Student: The target is a PRD domain-containing protein from Actinomycetes: MEEELEEKLALRIQLFRESGQVRAEVAEFVEGELRRLARAGLPVSEETAGMLTSHLMMALNRLLNGESLEDPAAGDQMAAELAARPGAVRLARQMSVRAEQALGTAPLPEAETGYLAMHLAVLAQRGPAAGAGEGVREGTPVQQNGEQP

The starting design is a 68-residue minibinder: NKLTFTEIIEGINYYYDELYKDGNKELMKEFEKFIKRVKSDLPDDDFKKLLSQISDFFKVLALEKKKQ

Where do they meet?

Tutor: The site is mostly helical. The binder's N-terminus and helix 1 run from target E81 and V122 to M51 and R12. Its helix 3 runs from target Y115 past H55 to L15 and F16. These structures are models, and every outcome is computed from them rather than measured.

Student: The first round pairs the binder swaps D45K and Q53S, both in helix 3. D45 has no steady partner, while Q53 hydrogen-bonds to target H55 and H119 and rests against H55 and Y115. What happens?

Tutor: The pair ranks worse than the start, which is kept. The variant has no reliable pose. Serine is probably too short to bridge the histidines, though the two swaps cannot be judged separately.

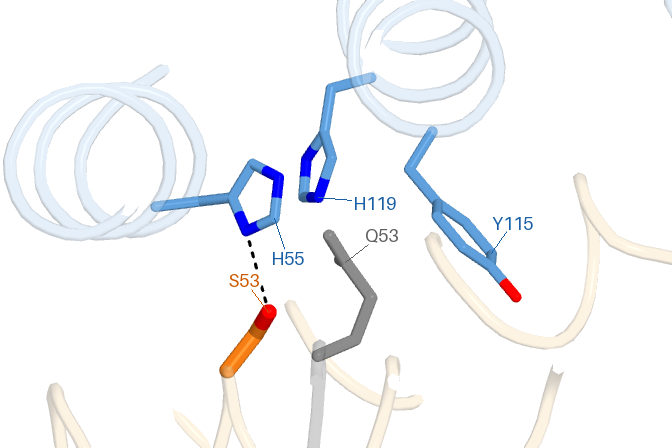
Q53S beside target H55, Y115 and H119, with the old side chain gray, the new one orange and target residues blue. Throughout, dashed lines are the polar contacts of just the one model drawn; the text follows the consensus of the predictions, so the two can differ.

Student: L50, in helix 3, lies against target Y115 and hydrogen-bonds to it through the backbone. What about L50N?

Tutor: Predicted binding is far weaker, so leucine stays. The binder cannot be placed with confidence, but a polar amide is plausibly a poor substitute for leucine against an aromatic ring.

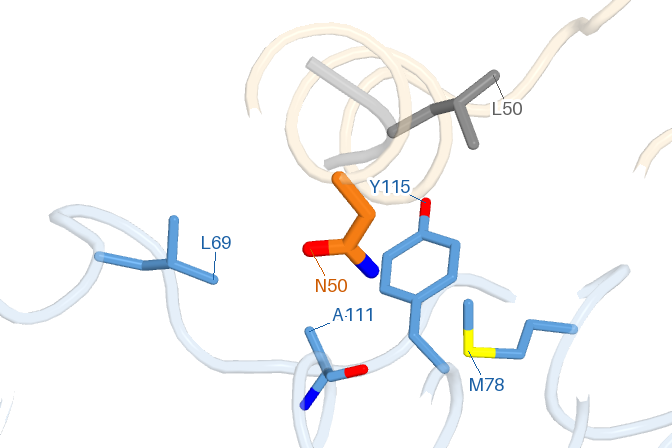
L50N laid onto the earlier pose, near target M78, A111 and Y115.

Student: Y16, in helix 1, hydrogen-bonds to target R12 and contacts R12, G50 and M51. How does Y16E fare?

Tutor: It is predicted to be deleterious and is dropped. Glutamate keeps target M51 and bonds to H55, but leaves R12. Binder D56 also loses its bond to target H55, and binder E64 its salt bridge to target R12. The ring may support a wider set of contacts than its own.

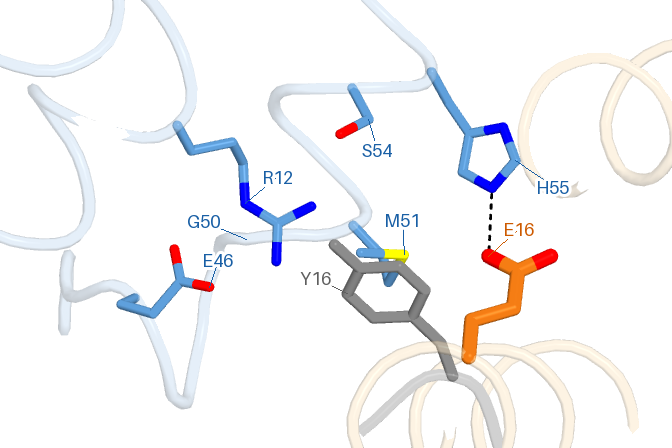
Y16E with target R12, G50, M51 and H55.

Student: K49, in helix 3, hydrogen-bonds to the backbone of target A73, and its own backbone bonds to target Y115. What does K49S do?

Tutor: It ranks better and becomes the best design so far. Serine only grazes target M78 and A111, but binder D46 gains packing and a hydrogen bond at target Q77, and binder I9 reaches target Y115. Binder T6 loses its backbone bond to target E81. Removing the long lysine may let its neighbors settle closer.

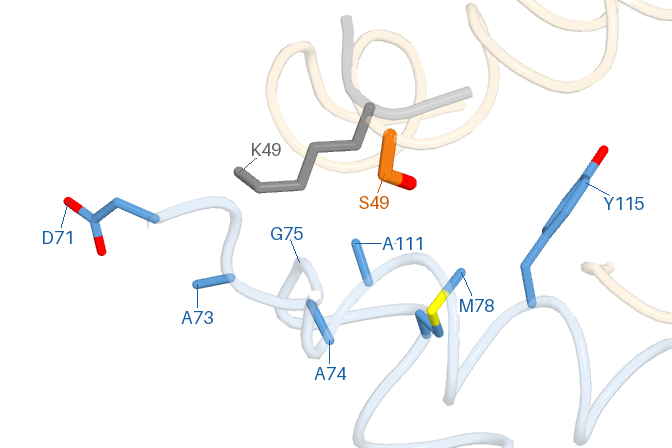
K49S with target A73, M78, A111 and Y115.

Student: With S49 carried forward, the next swap is L42K. This loop leucine only brushes target Q77. What is the outcome?

Tutor: It ranks far worse, with no dependable pose, and is discarded. So faint a contact does not explain that; perhaps leucine supports the binder's own fold.

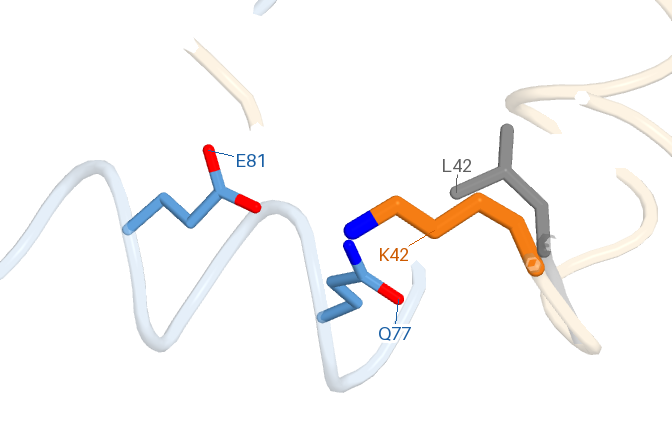
L42K laid onto the earlier pose, near target Q77 and E81.

Student: What about L50K with L63K? In helix 3, L50 meets target Y115, and L63 meets target L15, F16 and Q21.

Tutor: Together they are predicted to be strongly deleterious, so both leucines remain. The pose is uncertain. Each swap puts a charge against a largely nonpolar surface, and either could be responsible.

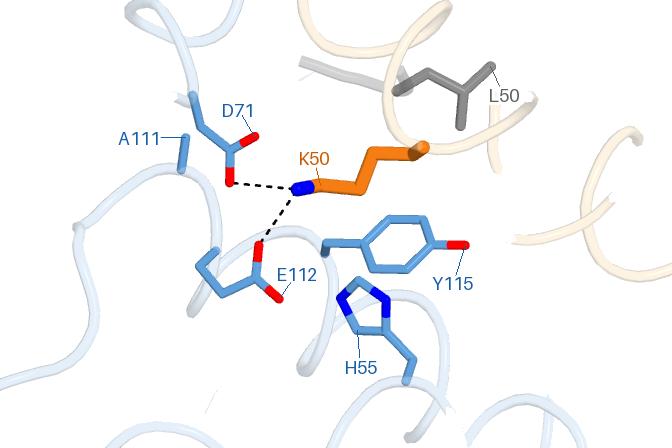
L50K with target A111, E112 and Y115.

Student: D46, in helix 3, touches target G75 and Q77 and hydrogen-bonds to the backbone of Q77 and M78. How does D46E compare?

Tutor: Predicted binding is weaker, and aspartate stays. Glutamate keeps the packing, but its bonds shift to the backbone of target D76 and Q77, and binder S52 loses a bond to target E112. With charge unchanged, length seems to matter.

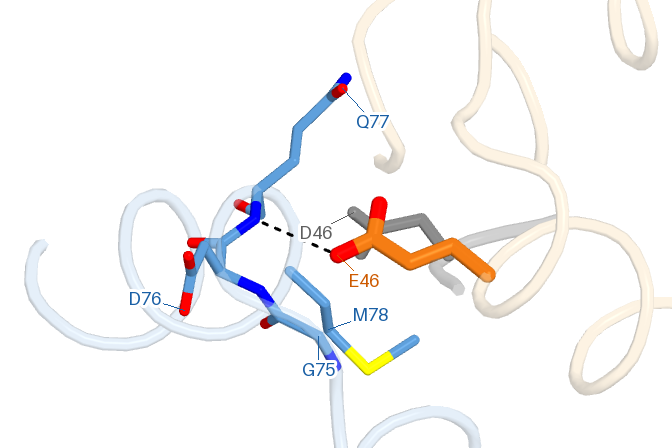
D46E with target G75, D76, Q77 and M78.

Student: I9, in helix 1, sits against target Y115, H119 and V122. And I9N?

Tutor: That ranks worse and is set aside. Asparagine retains target Y115 and H119 but loses V122, and binder L50 comes away from target Y115. This patch likely prefers a nonpolar side chain.

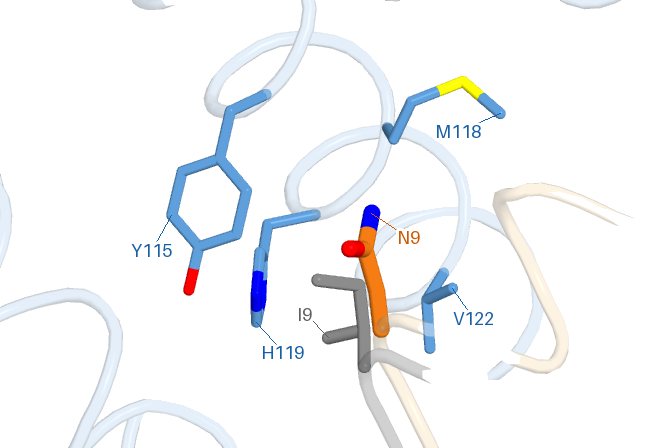
I9N with target Y115, M118, H119 and V122.

Student: D56, in helix 3, hydrogen-bonds to target H55, contacts M58 and forms a salt bridge with R62. What follows from D56F?

Tutor: Much weaker predicted binding, so it is not kept. No trustworthy pose emerges, but phenylalanine can supply neither polar interaction, which is the likely cost.

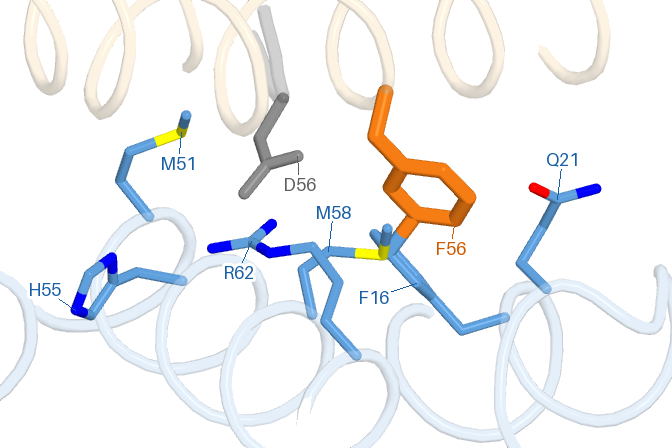
D56F with target H55, M58 and R62.

Student: Back at D46, with its bonds to the backbone of target Q77 and M78, what does D46I give?

Tutor: It is predicted to be deleterious and is dropped. Isoleucine loses those contacts and only skims target Y115. Taken with D46E, this suggests the position needs both a hydrogen-bond acceptor and a short reach.

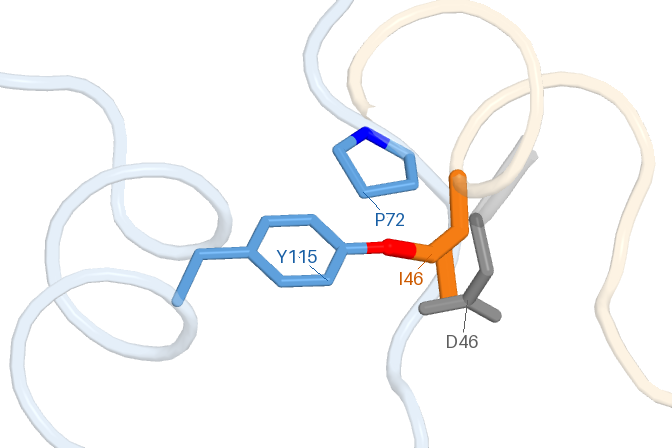
D46I near target P72 and Y115, with the old binder laid onto the new pose.

Student: And D56L, replacing the aspartate that engages target H55, M58 and R62?

Tutor: It ranks far worse, so D56 stays. Leucine lies against target H55 and M58 without the hydrogen bond or salt bridge. As with phenylalanine, nonpolar bulk apparently cannot replace the carboxylate.

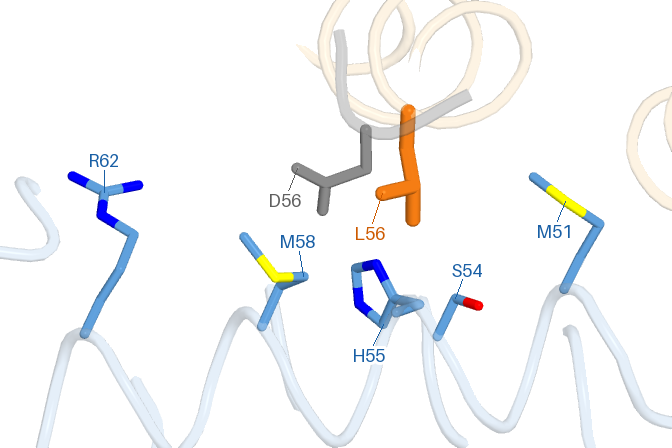
D56L with target H55, M58 and R62.

Student: E64, late in helix 3, forms a salt bridge with target R12. How does E64M do?

Tutor: Predicted binding is far stronger, making this the best design so far. Methionine lies along target R12 and L15. Binder D56 gains packing on target H55 and binder V60 on target M51, while binder D17 no longer sits close to the like-charged target E47. A few contacts go, including binder S52's bond to target E112. Arginine has a nonpolar stem, and covering it along with leucine may be worth more than a salt bridge that competes with water.

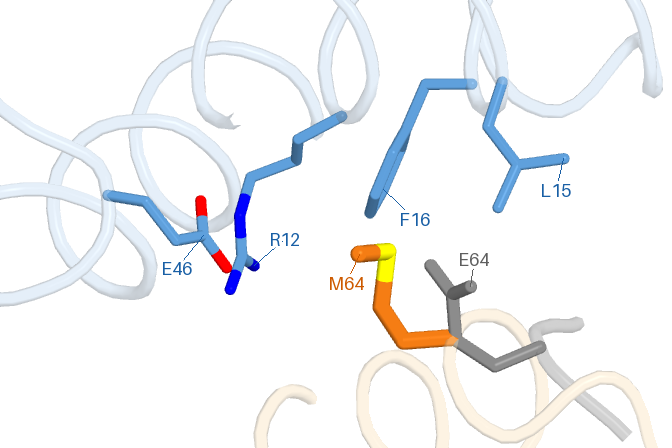
E64M with target R12, L15 and F16.

Student: In the design carrying M64, binder S49 hydrogen-bonds to target Y115. What about S49W?

Tutor: The swap is predicted to be strongly deleterious, and serine stays. Tryptophan contacts target M78, A111, E112 and Y115, but binder F5 and L50 both lose their hold on that tyrosine. Its bulk probably displaces more useful contacts, consistent with serine also outranking lysine.

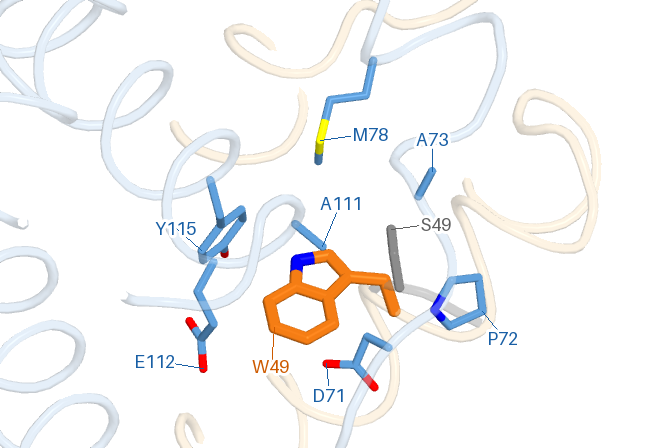
S49W with target M78, A111, E112 and Y115.

Student: The next round combines T6F and V60S. T6, in helix 1, touches target R85 and V122; V60, in helix 3, touches target F16, M51 and S54. How does it rank?

Tutor: Better, and both swaps enter the best design so far. F6 spreads over target R85, A121, V122 and Q125, with a backbone bond to E81. S60 keeps only target F16. Binder I12 now meets target M51, while binder D46 loses its contacts with target G75 and Q77. The ring's wider coverage is a plausible reason, but neither swap appears alone, so neither can take the credit.

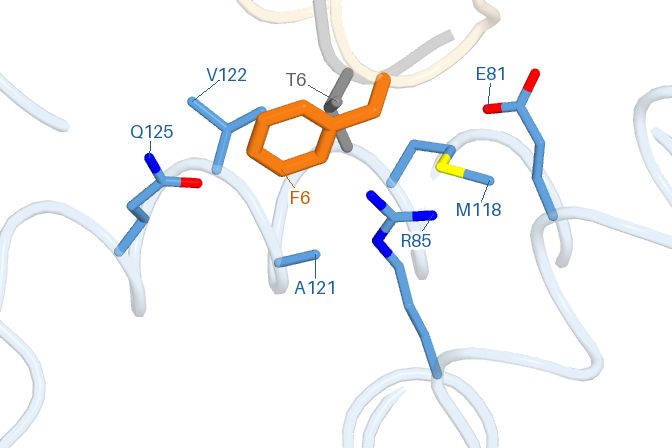
T6F with target E81, R85, A121, V122 and Q125.

Student: Y20, in helix 1, makes only glancing contact with target R12 and E46. What does Y20F do?

Tutor: It is predicted to be neutral, and tyrosine is retained. Phenylalanine brushes the same residues, so the hydroxyl seems to contribute little.

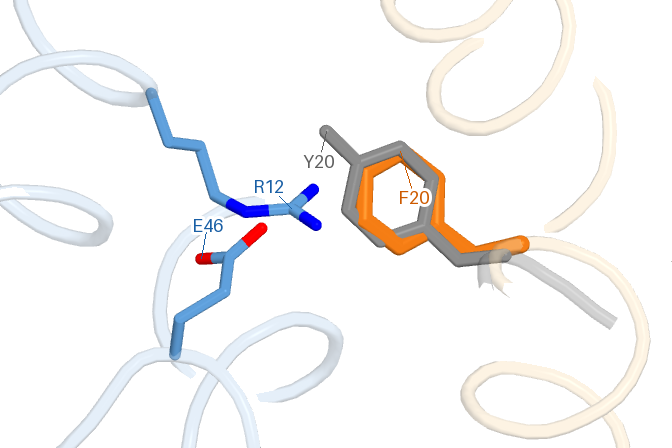
Y20F with target R12 and E46.

Student: How about R37K with Q53L? R37, in helix 2, has no steady target contact, while Q53 bridges target H55 and H119 and touches Y115.

Tutor: The pair ranks worse and is dropped. K37 also lacks a steady partner. L53 contacts target M51 and H55 but bonds to neither histidine, and binder N13 loses its bond to target H119. Those losses are the likelier cause, although R37K cannot be excluded.

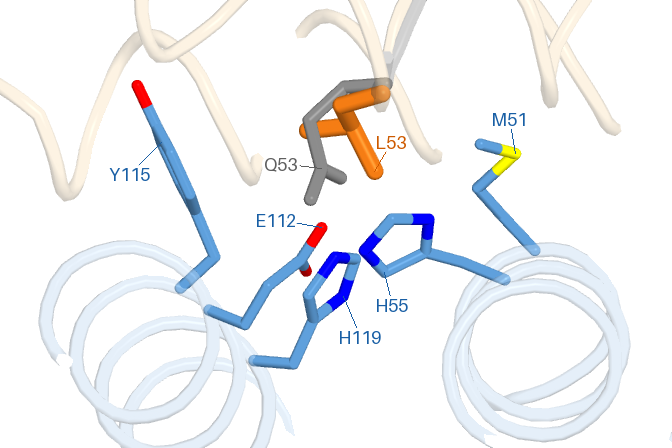
Q53L with target M51, H55, Y115 and H119.

Student: What does L50K do alone, where leucine rests on target Y115?

Tutor: Predicted binding is far weaker, with no reliable pose, so L50 stays. This swap could account for the earlier double-lysine result, leaving the effect of L63K unknown. Both asparagine and lysine point to a need for nonpolar packing here.

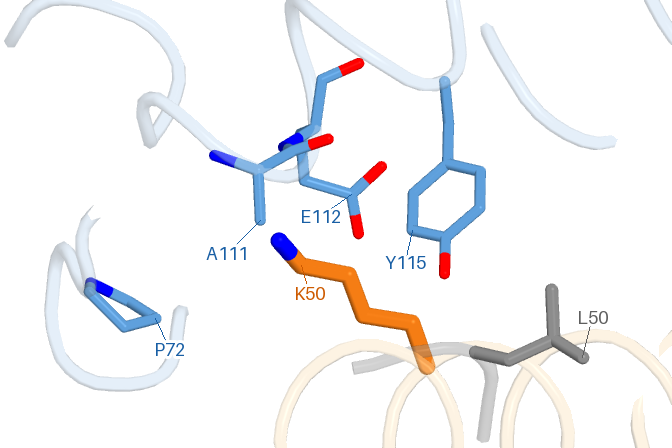
L50K laid onto the earlier pose, near target A111, E112 and Y115.

Student: And S52D with Q53Y? In helix 3, S52 hydrogen-bonds to target E112 in the current design, and Q53 to target H55 and H119.

Tutor: The combination is predicted to be deleterious and is not kept. D52 has no steady contact, perhaps because target E112 repels it. Y53 meets target M51, H55 and H119 but bonds only to H119, and binder N13 loses its bond to that histidine. Either swap may contribute.

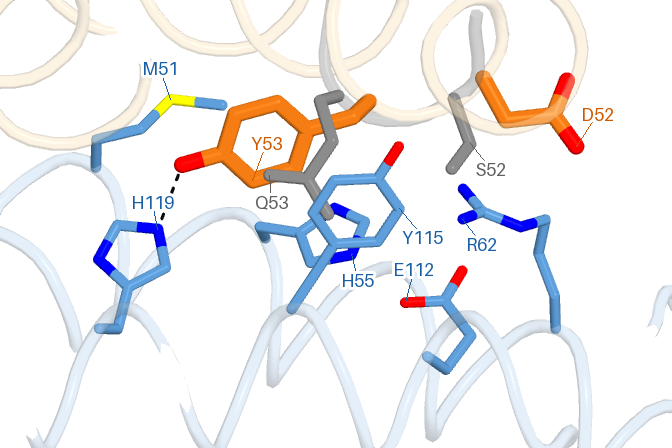
Q53Y and S52D with target M51, H55, E112 and H119.

Student: Which design is best overall?

Tutor: The one carrying T6F, K49S, V60S and E64M. It ranks far better than the start, and its interface is predicted with confidence: NKLTFFEIIEGINYYYDELYKDGNKELMKEFEKFIKRVKSDLPDDDFKSLLSQISDFFKSLALMKKKQ

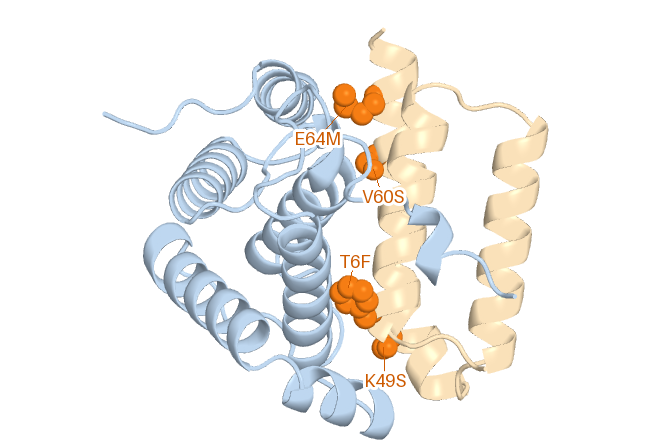
The final complex, with the target pale blue, the binder pale orange and side chains that differ from the start as orange spheres.

Student: What does this target want from a binder?

Tutor: The predictions favor a polar center with nonpolar contacts on either side. At the center, they favor aspartate at binder position 56 for target H55 and R62. Glutamine at 53 seems suited to bridging target H55 and H119, though it is only ever changed alongside another residue.

On one side, they favor nonpolar I9 and L50 around target Y115, with a small residue at 49 and a short acceptor such as aspartate at 46, although the latter's contacts vary between models. Binder F5 also covers this region but is never varied. On the other side, they favor aromatic Y16 against target R12 and M51, and nonpolar M64 against target R12 and L15. Binder F6 and S60 are supported only as a pair.

They disfavor polar side chains at binder positions 9 and 50, an acid at 16, bulk at 49, nonpolar replacements at 56, and lysine at 42, even though that loop position hardly meets the target.